Researcher: The target is a MoaD/ThiS family protein from Actinomycetota: MNVRVRVPTQLRDLVAGASVIEVSVGSASDRVTTVATVLDALATQHPALERRIREEQGQTRPHVNVFVGSDNVRDRDGPATPVHASEELSIIPAVSGG

The starting binder is an antibody Fv: VH: DVQLQESGPSLVKPSQTLSLTCSVTGDSVTSNHWSWIRKFPGNRLEYMGYVFSSGLTTYNPSLKSRISITRDTSKNQYYLDLNSVTTEDTATYYCANYYGHYWGQGTLVTVSA VL: DIVLTQSPATLSVTPGNSVSLSCRASQSVLDDLHWYQQKSHESPRLLIKFANRLLSGIPSRFSGSGSGTDFTLSINSVETEDFGMYFCQQAFSWPLTFGGGTKLEIK

Where do they meet?

Modeller: The complexes are modelled, so all structures and outcomes are predictions, not measurements. Numbering runs sequentially along each chain; binder residues carry VH or VL, and unlabelled residues are the target's. The site spans helical D13 and L14, a helical face from D40 to R52, and a loop from R54 to G58.

Researcher: Take VH F52->H, VL D32->N and VL W94->F. The original residues contact D40 and A43, A48, and T44, respectively. How does the variant fare against the start?

Modeller: It is predicted to fare far worse, so the start remains our reference, the best design so far. No reliable pose emerges to show which substitution is responsible.

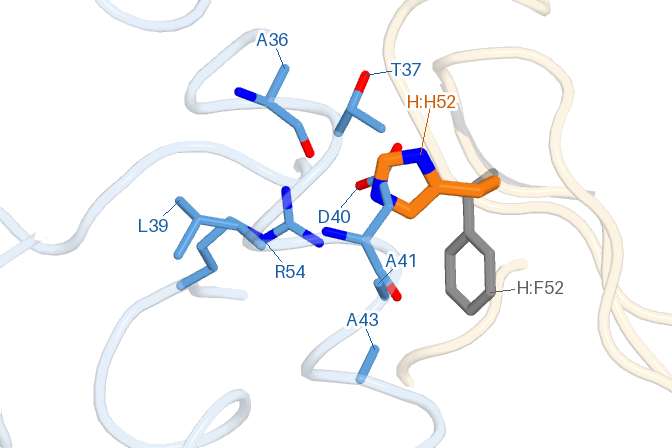
VH F52->H overlaid on the starting pose near target D40 and A43, with the old side chain gray, the new orange and target residues blue. Throughout, dashed lines are the polar contacts of just the one model drawn; a bond that most other predictions lack is treated as absent in the text.

Researcher: VH Y98 hydrogen-bonds with A43 and R51; VL L30 rests against D13 and L14. Where does VH Y98->R with VL L30->F stand?

Modeller: Ahead in predicted binding, and it becomes the reference. The arginine forms a salt bridge with E50, despite nearby R54, while phenylalanine covers D13 and L14. Charge pairing and a larger nonpolar surface may both contribute.

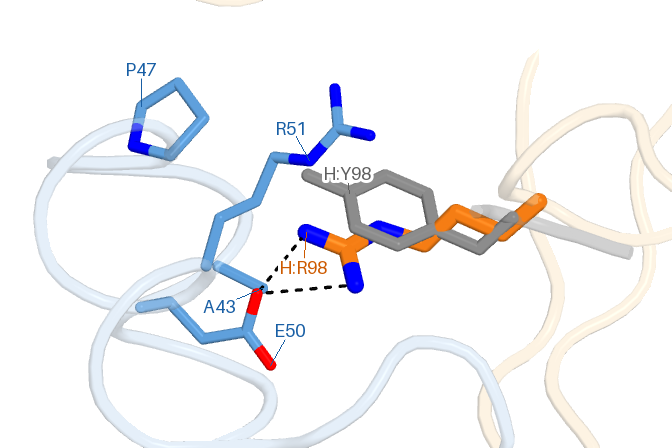
VH Y98->R near target A43, E50 and R51.

Researcher: VL D32 touches A48 and now pairs with R52; VL W94 grazes T44 and P47. Gain, loss or no change from VL D32->H and VL W94->H?

Modeller: Essentially no predicted change, so the reference stays. Both histidines keep those contacts except the R52 salt bridge, which seems dispensable here.

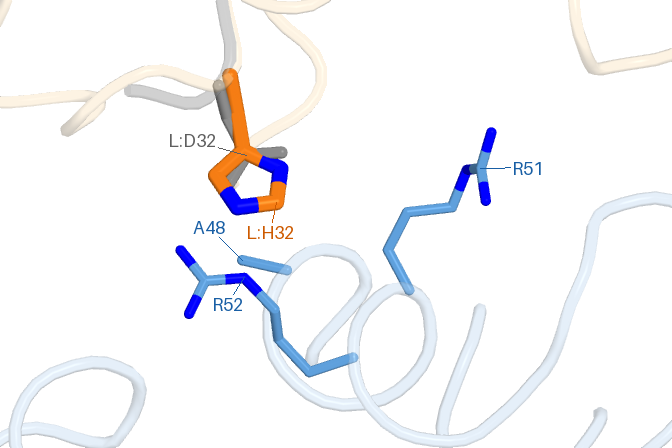
VL D32->H near target A48, R51 and R52.

Researcher: VH Y99 lies against R51 and E56; VL L96 brushes P47. Good or bad for binding: VH Y99->R with VL L96->I?

Modeller: Bad, as modelled. Arginine reaches E50 and the loop backbone but approaches R51 and R61, where repulsion may offset the gains. Isoleucine makes no lasting contact, and VL D32 loses R52.

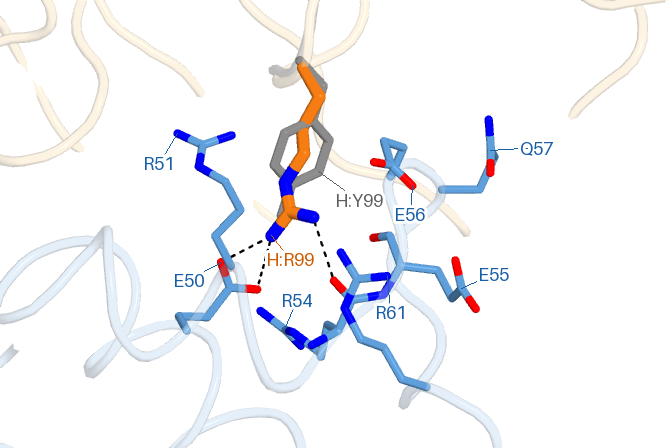
VH Y99->R near target E50, R51, E56 and R61.

Researcher: VH R98 pairs with E50, and VL F30 covers D13 and L14. Will VH R98->Y with VL F30->G engage the target more strongly?

Modeller: No, less strongly, by prediction. Tyrosine regains its original contacts but cannot form the salt bridge, and glycine leaves D13 and L14 uncovered. Either loss could matter.

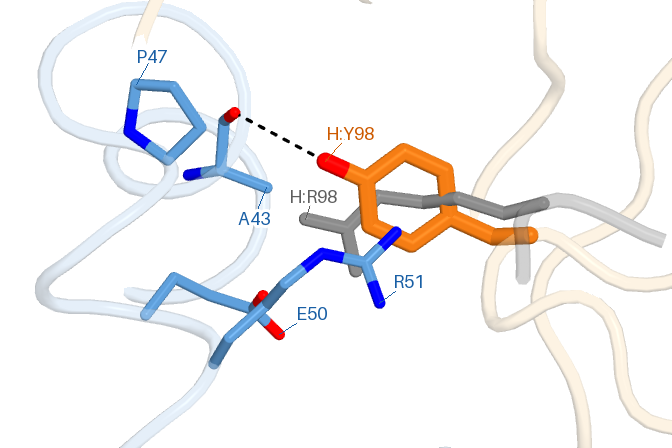
VH R98->Y near target A43, E50 and R51.

Researcher: VL D32 meets A48 and R52, while VL S93 skims P47. Is VL D32->T with VL S93->T favourable?

Modeller: No, it is predicted to be strongly unfavourable. The threonines keep the A48 and P47 contacts, but the R52 bridge and the VH H101 hydrogen bond to E56 disappear. Histidine gave up that bridge harmlessly, so the contacts don't readily explain so large a drop.

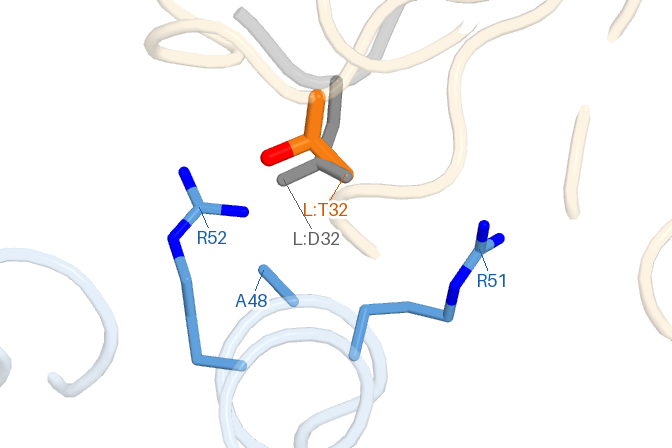
VL D32->T near target A48, R51 and R52.

Researcher: This round combines VH H101->R and VL D32->Q, replacing those same partners of E56 and R52. How does it fare?

Modeller: About equally in the predictions, so neither is kept. Arginine touches E56 without the hydrogen bond, and glutamine lies against L14 and A48. New hydrogen bonds from VH N32 to Q57 and VH H33 to R54 may compensate.

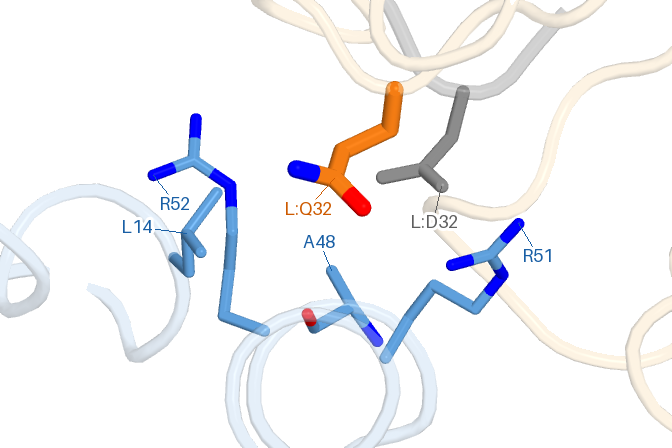
VL D32->Q near target L14, A48 and R52.

Researcher: VH S53 hardly reaches D40; VH Y99 contacts R51 and E56. Where does VH S53->K with VH Y99->K stand?

Modeller: Far behind the reference in computed binding, with no dependable pose. Another positive charge near R51 may be unwelcome, but the two lysines' effects can't be separated.

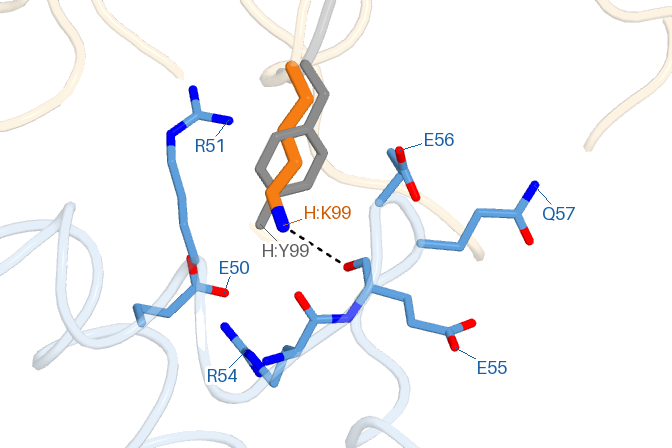
VH Y99->K near target E50, R51 and E56.

Researcher: VH S54 hydrogen-bonds to D40 through both backbone and side chain; VL D32 meets A48 and R52. Gain, loss or no change from VH S54->P and VL D32->T?

Modeller: A large predicted loss, and the pose is uncertain. Proline lacks both the hydroxyl and the backbone NH to donate those bonds, though this threonine also appeared in an earlier steep decline.

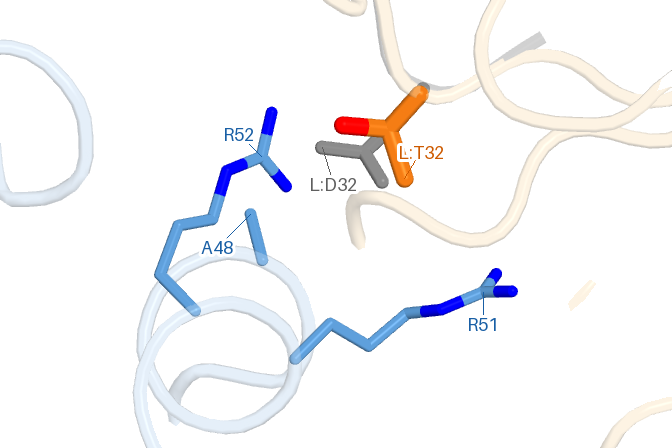
VL D32->T overlaid on the reference pose near target A48, R51 and R52.

Researcher: VH H101 hydrogen-bonds to E56, and VL F30 sits on D13 and L14. Good or bad: VH H101->Y with VL F30->L?

Modeller: Bad for predicted binding. Tyrosine touches E56 without bonding, leucine scarcely reaches its patch, and VL F92 loses L14. Since losing that hydrogen bond was tolerated once, thinner coverage of L14 is a plausible cause.

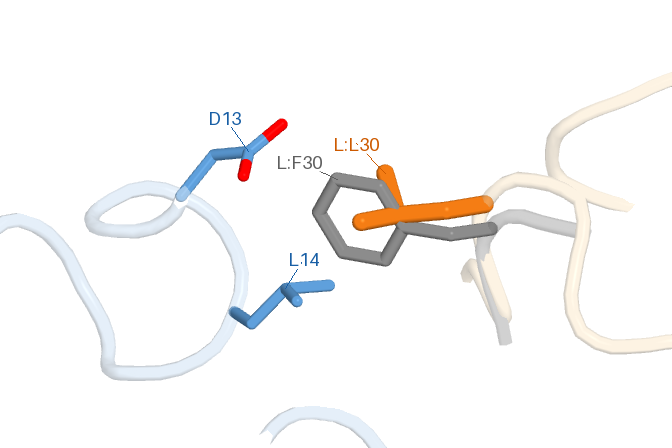
VL F30->L near target D13 and L14.

Researcher: VL H34 hydrogen-bonds to R51, and VL L96 only brushes P47. Will VL H34->D with VL L96->Y engage the target more strongly?

Modeller: Yes, far more strongly in the model, making this the reference. Aspartate forms a salt bridge with R51, and tyrosine settles against P47. Aromatic rings pack well against proline, so either substitution could supply the gain.

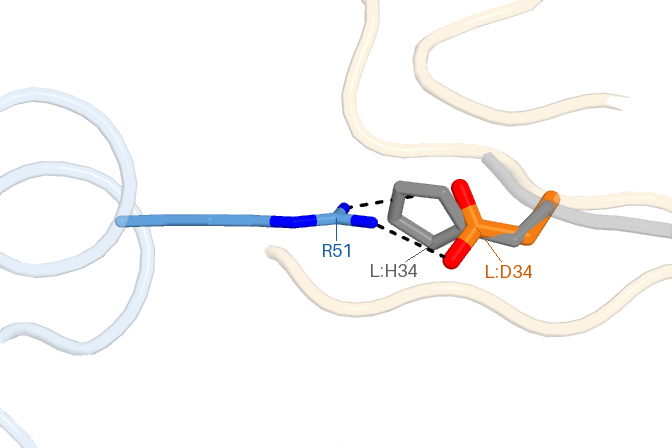
VL H34->D beside target R51.

Researcher: VH S31 grazes Q57, VL F92 contacts L14 and A48, and VL S93 skims P47. Are VH S31->T, VL F92->I and VL S93->G favourable together?

Modeller: No, they are computed to be very unfavourable. Isoleucine keeps A48 but loses L14, while the other two remain peripheral. Reduced nonpolar coverage and a loop loosened by glycine are possible reasons.

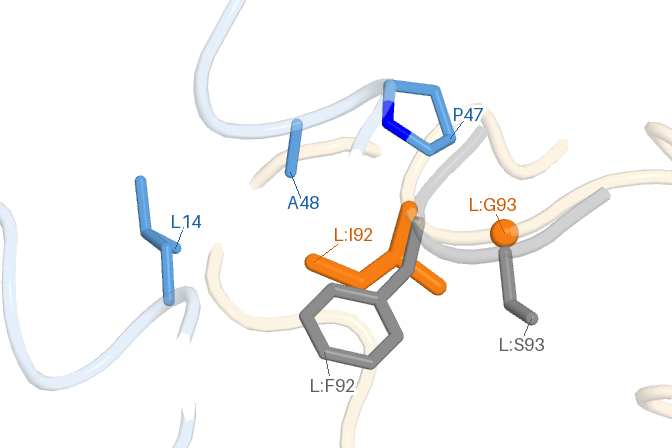
VL F92->I and VL S93->G near target L14, P47 and A48.

Researcher: VH L56 touches D40, VL D34 pairs with R51, and VL F50 lies against R51 and R52. How do VH L56->F, VL D34->H and VL F50->W fare?

Modeller: Better, by prediction, and all three enter the reference. Phenylalanine spans D40 and A41; tryptophan rests on R51 and hydrogen-bonds to E56, which the old ring could not. Histidine has no stable contact, but VL D31 picks up a salt bridge with R51. Together these gains apparently outweigh the lost bridge.

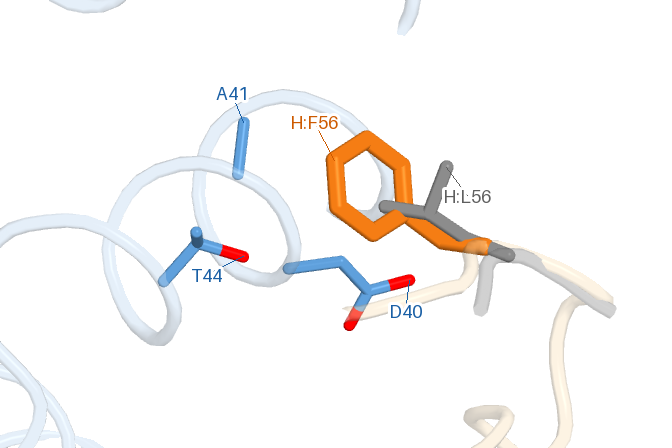
VH L56->F near target D40, A41 and T44.

Researcher: VH H33 brushes E56 through G58, VH Y99 contacts E56, and VL W94 grazes T44 and P47. Where does the variant with VH H33->S, VH Y99->H and VL W94->Y stand?

Modeller: Behind the reference, as modelled. The new histidine bonds to the E56 backbone, but VL W50 loses its bond to E56. Serine falls out of contact, and the new tyrosine stays marginal. The smaller VH side chains may support the target loop less well.

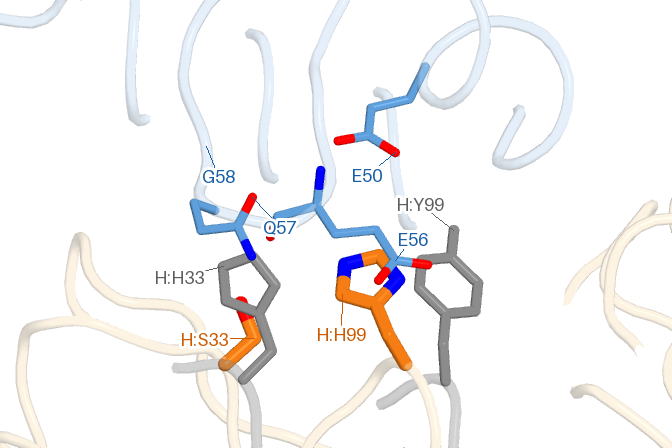
VH Y99->H and VH H33->S near target E56, Q57 and G58.

Researcher: VH F56 covers D40 and A41, framework VL K49 pairs with E56, and VL A91 just reaches P47 and A48. Gain, loss or no change from VH F56->N, VL K49->H and VL A91->K?

Modeller: A large computed loss. Asparagine trades packing for a hydrogen bond to D40, histidine gives up the E56 bridge, and the new lysine presses against positively charged R51. Bridges from VL D31 to R51 and VL D32 to R52 also vanish, suggesting a disrupted charge network.

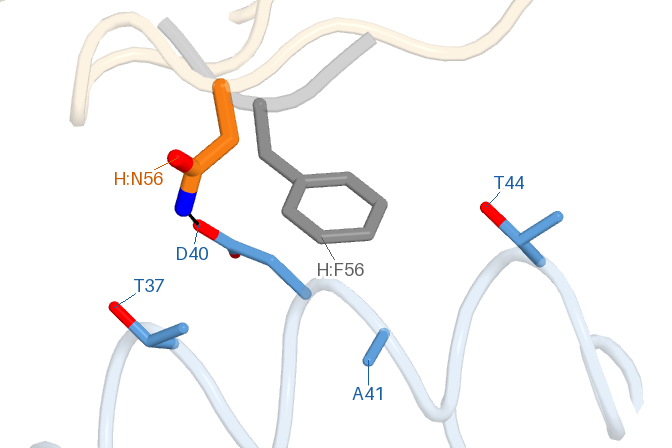
VH F56->N near target D40, A41 and T44.

Researcher: VH F52 rests on D40 and A43; VL F92 touches A48 and shares a backbone hydrogen bond with it. Good or bad: VH F52->L with VL F92->E?

Modeller: Very bad for predicted binding, with no trustworthy pose. Removing two rings probably costs packing, and glutamate may be poorly suited beside nonpolar A48.

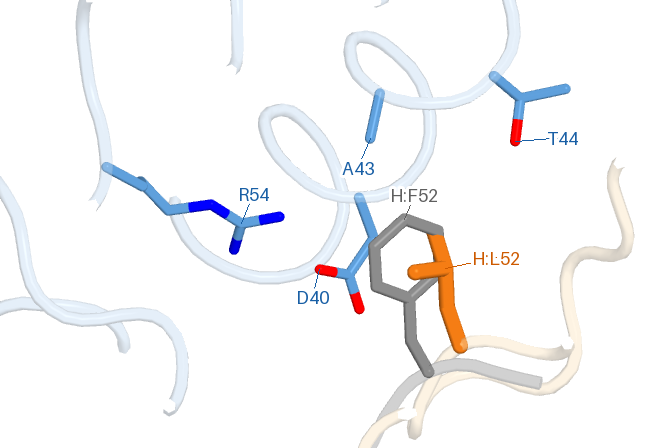
VH F52->L near target D40, A43 and T44.

Researcher: Which design is best overall?

Modeller: The one carrying VH L56->F, VH Y98->R, VL L30->F, VL F50->W and VL L96->Y. It has a confidently modelled interface and is predicted to bind far better than the start: VH: DVQLQESGPSLVKPSQTLSLTCSVTGDSVTSNHWSWIRKFPGNRLEYMGYVFSSGFTTYNPSLKSRISITRDTSKNQYYLDLNSVTTEDTATYYCANRYGHYWGQGTLVTVSA VL: DIVLTQSPATLSVTPGNSVSLSCRASQSVFDDLHWYQQKSHESPRLLIKWANRLLSGIPSRFSGSGSGTDFTLSINSVETEDFGMYFCQQAFSWPYTFGGGTKLEIK

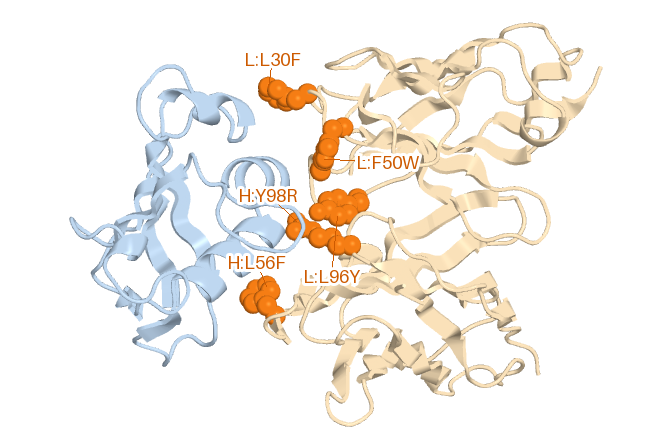
The final complex, with the target pale blue, the binder pale orange and side chains differing from the start as orange spheres.

Researcher: What does this target want from a binder?

Modeller: The predictions favour aromatic side chains over its helices: VH F52 and VH F56 around D40, VL F30 on D13 and L14, VL Y96 on P47, VL F92 on A48 and VL W50 on R51. They also favour matched charges, with VH R98 at E50, VL K49 at E56, and VL D31 and VL D32 facing R51 and R52. The small hydroxyl side chains of VH S54 and VH T58 bond to D40 and T44, while VH Y99 and VH H101 hold E56.

They argue against positive charges near R51 at VH 99 or VL 91, shrinking those aromatics, proline at VH 54, and threonine at VL 32, although histidine and glutamine are tolerated there. Every round combines substitutions, so each preference for a single position remains an inference.